# Side-chain requirements of a minibinder for a Methanococcales protein

The target was the Metanogen output domain-containing protein from Methanococcales: MKPITNNKIKYLVDNDIPVQQYFCSLLLSALAELIEDSQLFVDSIIESIGPNLYTILKERGLIKENYSDFGDLIKDVNRAMNICEGVSTTSEKDLLIVHLCRKGAHCKYCPVDIGGAELISTGCPFPVLFEVMGKEAGFKYKAVKVKKEEYACKIYYKTIEKNEKGVNPTGYK

The starting binder was a 64-residue minibinder: KKLTRAEKKKKILKLVNEFFDEVDELAEILSDDDDDDDDELFFFLFMILFIPLVIKVRKILKGQ

Predicted starting complex, target first:
Amino acid sequence: MKPITNNKIKYLVDNDIPVQQYFCSLLLSALAELIEDSQLFVDSIIESIGPNLYTILKERGLIKENYSDFGDLIKDVNRAMNICEGVSTTSEKDLLIVHLCRKGAHCKYCPVDIGGAELISTGCPFPVLFEVMGKEAGFKYKAVKVKKEEYACKIYYKTIEKNEKGVNPTGYK
Amino acid sequence: KKLTRAEKKKKILKLVNEFFDEVDELAEILSDDDDDDDDELFFFLFMILFIPLVIKVRKILKGQ
């Protein structure tokens, strides 16, 4: 393993990234490099642990007991987990768009700024994490698209308010 | 046999759930000991379980 450079150390310090978060970023990068189509594996991990993470955030008082707006939940999770500098939401017809905003850098979990993989389409945990935590909070949104742009990573959510008849069991729970 | 993406996802999720169930059992066993050094042992045993999971998932996604 190559020694970490002074520029990477400065990046971690300037963005207040703790060692545990750095380790998580490196692990995500390794999975993206070792496993073809690693997104399926990452999604499965998050689907398995996400409900418990939601409960832990609530019990520790890092997020509220109730939310009336999905965007407010995501903003609080972003702050609680030190994900990125800002979160905003916009709406387009039947889509809710979550913007993980950054000043020309990726979110603090993405290893690309420390020389690793760019996770947006290979193994990013956040589309499914917010979907799962949203479901626990009573929201019915499904991540349908992700896109990297110059100032934000975008996650596109569509409501899954399907009626009971004809409901796909995997899409409901 | 060729597996669809959905079938691969279902198999992987099952393996991941089984893995975390094993991790939970390990944590319960170690928490019954009064020795705080169990945190180092827990991480070691976690990695012993995790590496085979990664190998199995890699095979499923490669179609092996």
């Amino acid at each position: 393993m190559k020694p970490i450079t002074n520029n990477k150390i400065k990046y971690l310090v300037d963005n207040d990234i703790p060692v545990q978060q750095y380790f998580c970023s490196l692990l995500l990068s390794a999975l993206a490099e070792l496993i073809e189509d690693s997104q399926l594996f990452v999604d499965s991990i998050i689907e398995s642990i996400g409900p418990n993470l939601y409960t832990i955030l609530k019990e520790r008082g890092l997020i509220k007991e109730n939310y009336s707006d999905f965007g407010d939940l995501i903003k609080d999770v972003n702050r609680a987990m030190n994900i990125c500098e800002g979160v905003s939401t916009t709406s387009e017809k039947d889509l809710l768009i979550v913007h993980l905003c950054r000043k020309g850098a990726h979110c603090k979990y993405c290893p690309v700024d420390i020389g690793g993989a760019e996770l947006i389409s290979t193994g990013c945990p956040f589309p499914v994490l917010f979907e799962v935590m949203g479901k626990e909070a009573g929201f019915k949104y499904k991540a349908v698209k992700v896109k990297k742009e110059e100032y934000a990573c975008k996650i596109y959510y569509k409501t899954i308010e399907k009626n009971e008849k004809g409901v796909n069991p995997t899409g409901y729970k | 046999k060729k597996l669809t993406r959905a079938e691969k996802k279902k198999k992987i999720l099952k393996l991941v759930n089984e893995f975390f169930d094993e991790v939970d059992e390990l944590a319960e066993i170690l928490s019954d000991d009064d020795d705080d050094d169990d945190d180092e042992l827990f991480f070691f045993l976690f990695m012993i379980l995790f590496i085979p999971l990664v190998i199995k998932v890699r095979k499923i996604l490669k179609g092996q």

The site comprised a target helix bearing the hydrophobic Leu40, Phe41, Ile45 and Ile49 and the polar Ser44, Glu47 and Ser48, together with Leu34 and the adjoining loop residues Ile35 and Asp37. The binder's first helix lay along this helix, and its second met Phe41 and the loop. All structures and effects reported here were computed by prediction, and none was measured.

## The target helix and its adjoining loop

In the presence of leucine 13 to isoleucine and valine 57 to leucine, predicted binding appeared greatly diminished. Binder Leu13 had rested on target Ser44, and Val57 on target Phe41. The mutant could not be placed reliably, so any sensitivity to side-chain shape remained an inference.

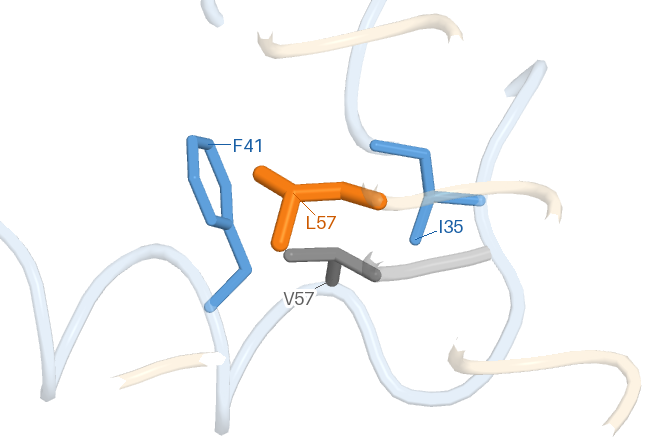
Valine 57 to leucine beside target Ile35 and Phe41, with the old side chain gray, the new one orange and target residues blue. Only one of the repeated predictions is pictured each time, with dashes for its possible hydrogen bonds; only those that persist from model to model count as bonds in the text.

Once lysine 9 to leucine and arginine 58 to methionine were introduced, the modelled interaction weakened sharply. Lys9 had formed a salt bridge with target Glu47, and Arg58 a hydrogen bond to the target's Leu34 backbone. Neither replacement could supply such bonds, although no dependable structure emerged to apportion the loss.

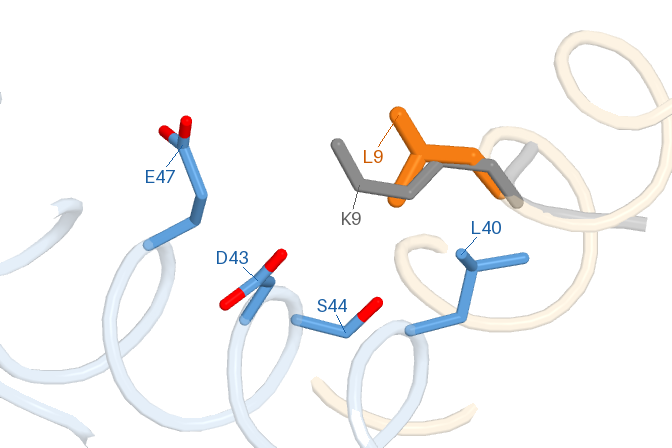
Lysine 9 to leucine near target Leu40, Ser44 and Glu47.

Predicted binding improved after isoleucine 12 to threonine and aspartate 38 to alanine, and this design became the running best. Ile12 had touched target Phe41, whereas the smaller, more polar threonine met both Phe41 and Leu40, perhaps fitting between them more closely. Binder position 38, in the second helix, made no lasting target contact in either form, but alanine favors helices and could have contributed indirectly.

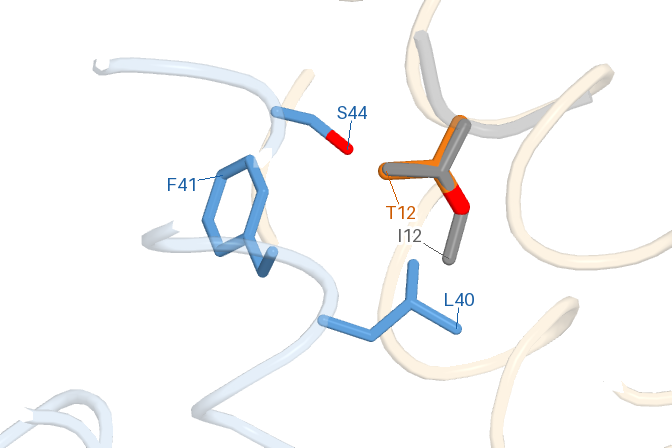
Isoleucine 12 to threonine beside target Leu40, Phe41 and Ser44.

Lysine 8 to isoleucine with arginine 58 to valine strongly destabilized the predicted complex. Ile8 lay against target Leu40, which lysine had only grazed, and Val58 exchanged the hydrogen bond to target Leu34 for contact with Ile35. Binder Leu61 meanwhile left Leu40, suggesting that the new hydrophobic contacts came at the expense of the existing fit.

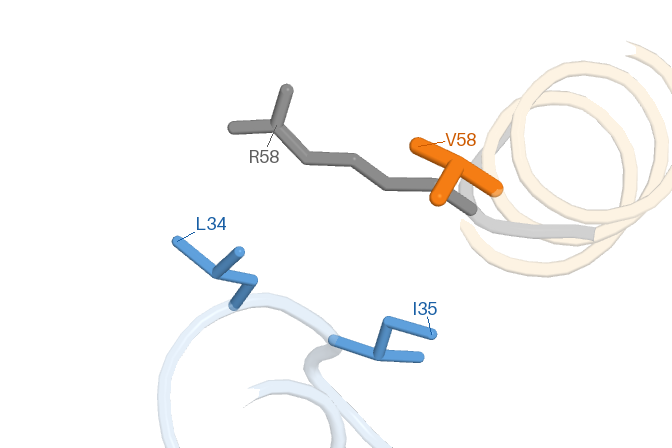
Arginine 58 to valine near target Leu34 and Ile35.

Upon mutation of threonine 12 to isoleucine and asparagine 17 to aspartate, the complex was predicted to form less readily. Ile12 still met target Leu40 and Phe41, and Asp17 retained the hydrogen bond to target Ser48. The contacts did not explain the decline, though it agreed with a preference for threonine at position 12.

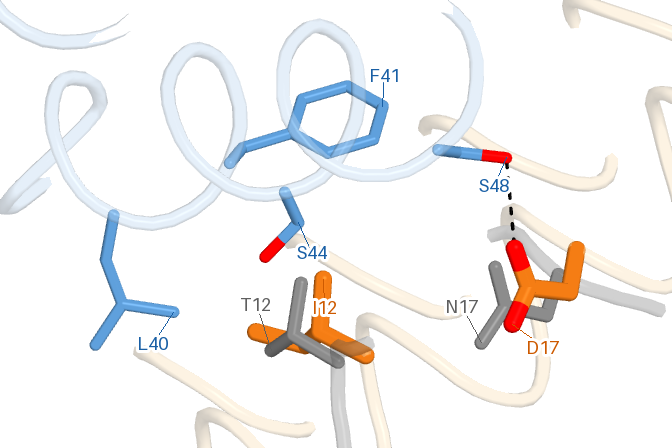
Threonine 12 to isoleucine and asparagine 17 to aspartate along target Leu40, Phe41, Ser44 and Ser48.

## The hydrophobic patch at Phe41, Ile45 and Ile49

With phenylalanine 20 to leucine and leucine 53 to isoleucine, modelled binding appeared much diminished. Binder Phe20 had covered target Ile45 and Ile49, while Leu53 adjoined target Phe41. No trustworthy arrangement was found, possibly because these sites required shape as well as hydrophobicity.

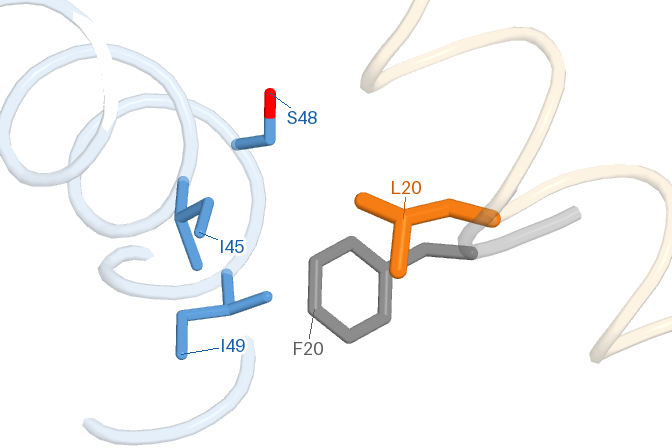
Phenylalanine 20 to leucine near target Ile45, Ser48 and Ile49.

When valine 16 to glutamine and valine 54 to phenylalanine were introduced, the predicted interaction weakened severely. Both valines had bordered target Phe41, with Val16 also reaching Ser44 and Ile45. Larger side chains may have crowded this region, but the mutant's placement was too uncertain to tell.

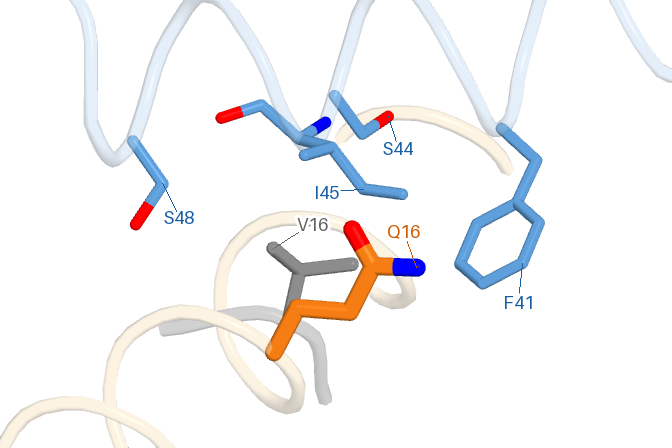
Valine 16 to glutamine, laid onto the earlier design's pose, near target Phe41, Ser44, Ile45 and Ser48.

Computed binding deteriorated greatly after arginine 5 to isoleucine and phenylalanine 20 to lysine. Ile5 lost the salt bridge to target Asp37 and only brushed Leu40. Lys20 lay against target Ser48 instead of Ile45 and Ile49, as might be expected of a charged residue beside a nonpolar patch. Binder Lys9 and Leu61 also lost contact with target Ser44 and Ile35, respectively.

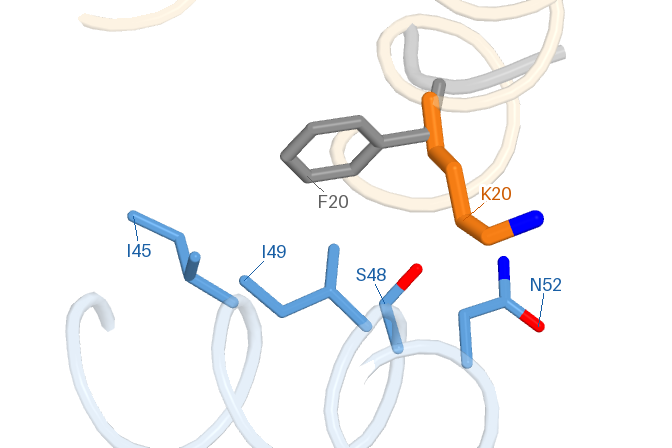
Phenylalanine 20 to lysine near target Ile45, Ser48 and Ile49.

## The acidic residues Glu47 and Asp37

Lysine 9 to glutamine with phenylalanine 50 to methionine markedly destabilized the modelled complex. Neutral Gln9 kept target Leu40 but lost Ser44 and the Glu47 salt bridge, while Met50 gave up the ring's faint contacts with target Leu31 and Phe41. A new contact between binder Arg58 and target Ile35 evidently did not compensate.

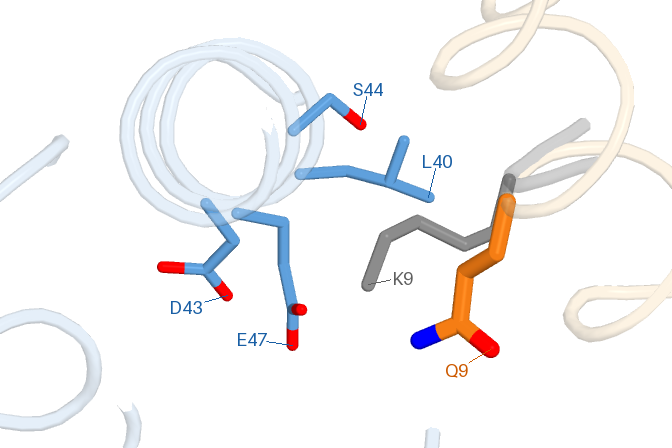
Lysine 9 to glutamine near target Leu40, Ser44 and Glu47.

Upon mutation of arginine 5 to histidine and phenylalanine 50 to leucine, the complex was expected to form far less readily. Histidine, shorter and mostly uncharged, stayed on target Leu40 without pairing with Asp37. Leu50 merely skimmed target Leu27. The missing charge pair was a plausible cause, though not an isolated one.

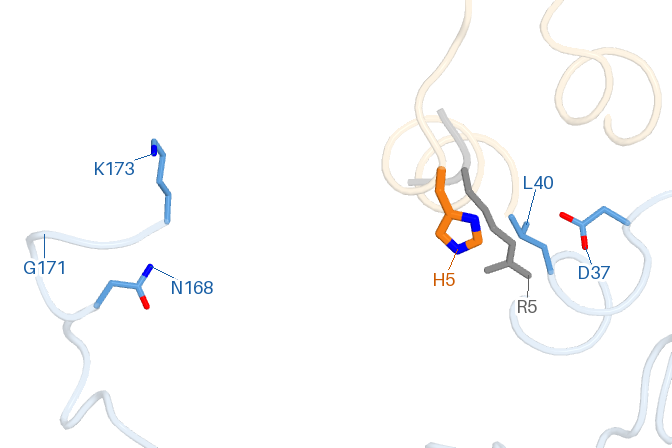
Arginine 5 to histidine near target Asp37 and Leu40.

In the presence of arginine 5 to methionine and leucine 61 to tryptophan, predicted binding appeared far weaker. Methionine could not reproduce the salt bridge to target Asp37, and tryptophan may have been too bulky for Leu61's place among target Ile35, Asp37 and Leu40. No reliable structure was available to check either explanation.

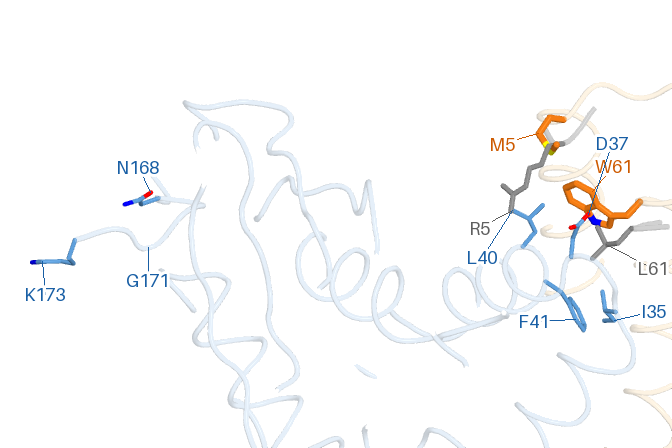
Arginine 5 to methionine and leucine 61 to tryptophan around target Ile35, Asp37 and Leu40.

## From the Ile35 loop to Ile49

Once valine 57 to isoleucine and arginine 58 to leucine were introduced, the computed interaction weakened greatly. These mutations enlarged a side chain touching target Phe41 and removed the hydrogen bond donor to target Leu34. The binder's position was unresolved, leaving the cause open.

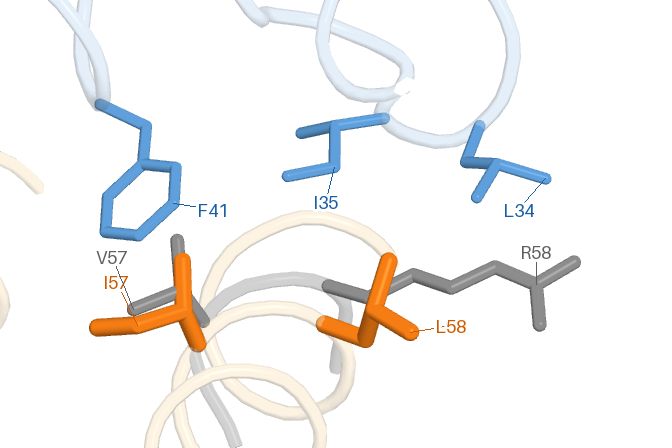
Valine 57 to isoleucine and arginine 58 to leucine near target Leu34, Ile35 and Phe41.

Predicted binding deteriorated sharply after valine 16 to isoleucine and valine 57 to threonine. Both new residues kept their predecessors' partners, yet binder Phe20 lost target Ile45 and binder Val54 lost target Phe41. An added methylene or a hydroxyl in this nonpolar region may have unsettled its neighbours.

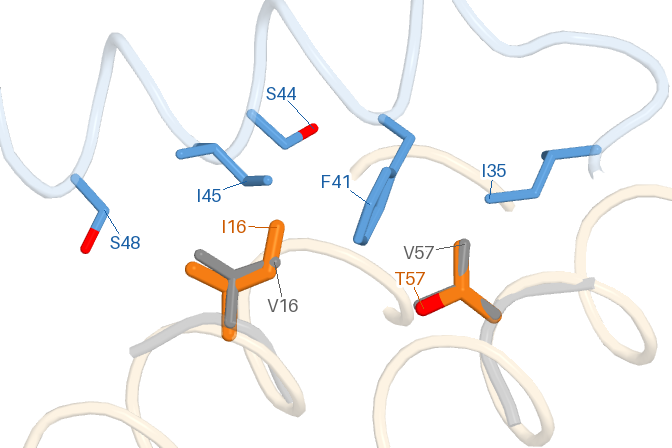
Valine 16 to isoleucine and valine 57 to threonine around target Ile35, Phe41, Ser44 and Ile45.

Phenylalanine 20 to glycine with phenylalanine 50 to leucine severely destabilized the predicted complex, for which no credible arrangement emerged. Glycine left no side chain to cover target Ile45 and Ile49 and may have loosened the binder's helix, while Leu50 removed the ring near target Leu31 and Phe41.

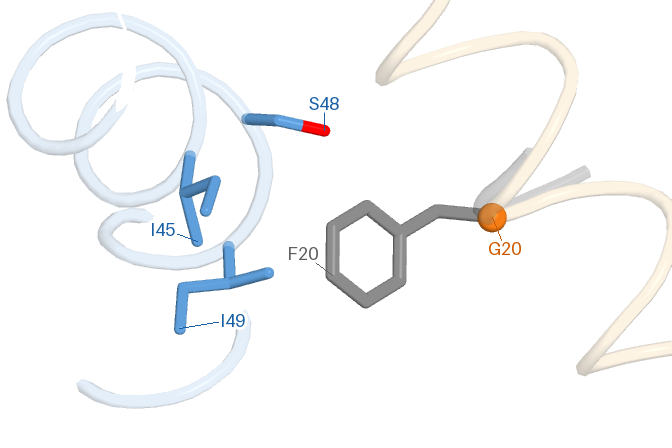
Phenylalanine 20 to glycine near target Ile45, Ser48 and Ile49.

Upon mutation of arginine 58 to isoleucine and leucine 61 to glutamine, the complex was predicted to form more readily, and this design became the running best. Ile58 only lightly touched target Leu34 and Ile35, so arginine's hydrogen bond was dispensable here. Gln61 left target Leu40, kept Ile35 and Asp37, and hydrogen-bonded to the Asp37 backbone; an amide suits a loop with available peptide groups. Binder Phe50 also settled against target Phe41, and Val57 against Ile35. The two mutations' contributions could not be separated.

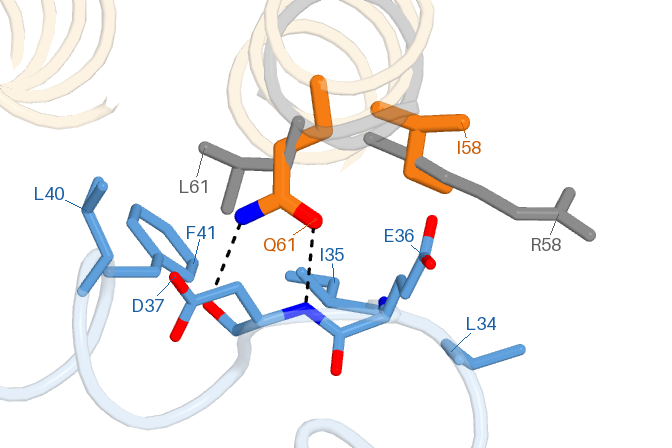
Arginine 58 to isoleucine and leucine 61 to glutamine near target Leu34, Ile35, Asp37 and Leu40.

## The polar face at Ser44, Glu47 and Ser48

With leucine 13 to lysine and valine 16 to threonine, modelled binding appeared greatly diminished. Lys13 left target Ser44 to pair with Glu47, while binder Lys9 lost both, so the salt bridge merely changed hands. Thr16 hydrogen-bonded to target Ser44 and kept Ile45 but lost Phe41, apparently a poor exchange.

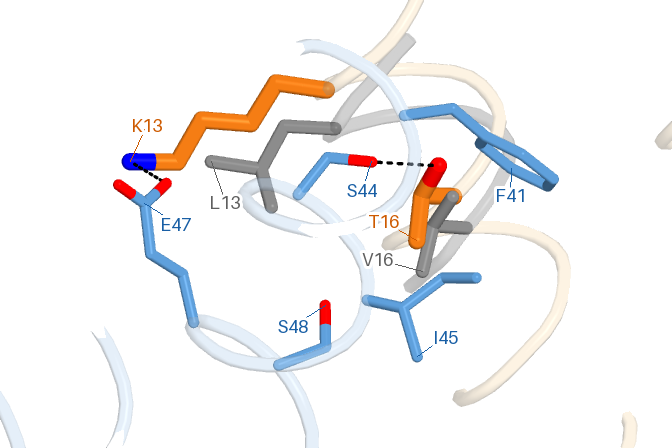
Leucine 13 to lysine and valine 16 to threonine near target Phe41, Ser44, Ile45 and Glu47.

After asparagine 17 to aspartate and aspartate 33 to serine, the predicted interaction persisted essentially unaltered, and the running best was retained. Asp17 preserved the hydrogen bond to target Ser48, and binder loop position 33 had no lasting target contact in either form. This tolerance suggested that the earlier decline involving Asp17 owed more to the return of Ile12.

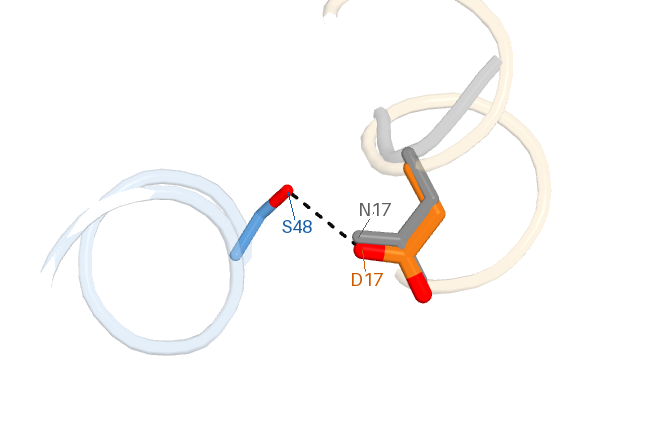
Asparagine 17 to aspartate beside target Ser48.

## Requirements of the site

The best design overall carried Thr12, Ala38, Ile58 and Gln61. Its interface was confidently modelled, and its predicted binding far exceeded that of the starting binder: KKLTRAEKKKKTLKLVNEFFDEVDELAEILSDDDDDDADELFFFLFMILFIPLVIKVIKIQKGQ

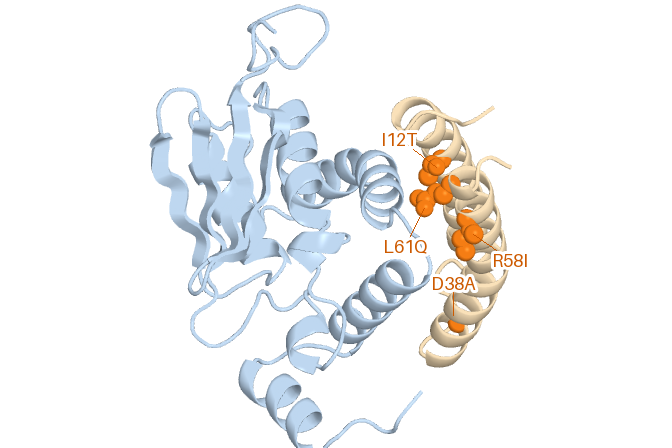
The final complex, with the target pale blue, the binder pale orange and side chains differing from the start as orange spheres.

The predictions favored a closely fitted hydrophobic centre, although paired mutations made each positional preference tentative. Target Phe41 was best surrounded by binder Val16, Leu53, Val54 and Val57, with threonine at 12 and Leu13 nearby on target Ser44. Aromatic rings were favored at binder position 20, over target Ile45 and Ile49, and at 50, against Leu27, Leu31 and Phe41. Binder Phe43 also met target Phe23 but was never varied.

At the margins, the predictions favored long cationic residues, Arg5 and Lys9, opposite target Asp37 and Glu47, a hydrogen-bonding residue at 17 for target Ser48, and Gln61 with Ile58 at the target loop. They argued against enlarging, reshaping or polarizing the residues at 16, 53, 54 and 57, removing the rings at 20 and 50, neutralizing positions 5 and 9, or adding a competing lysine at 13.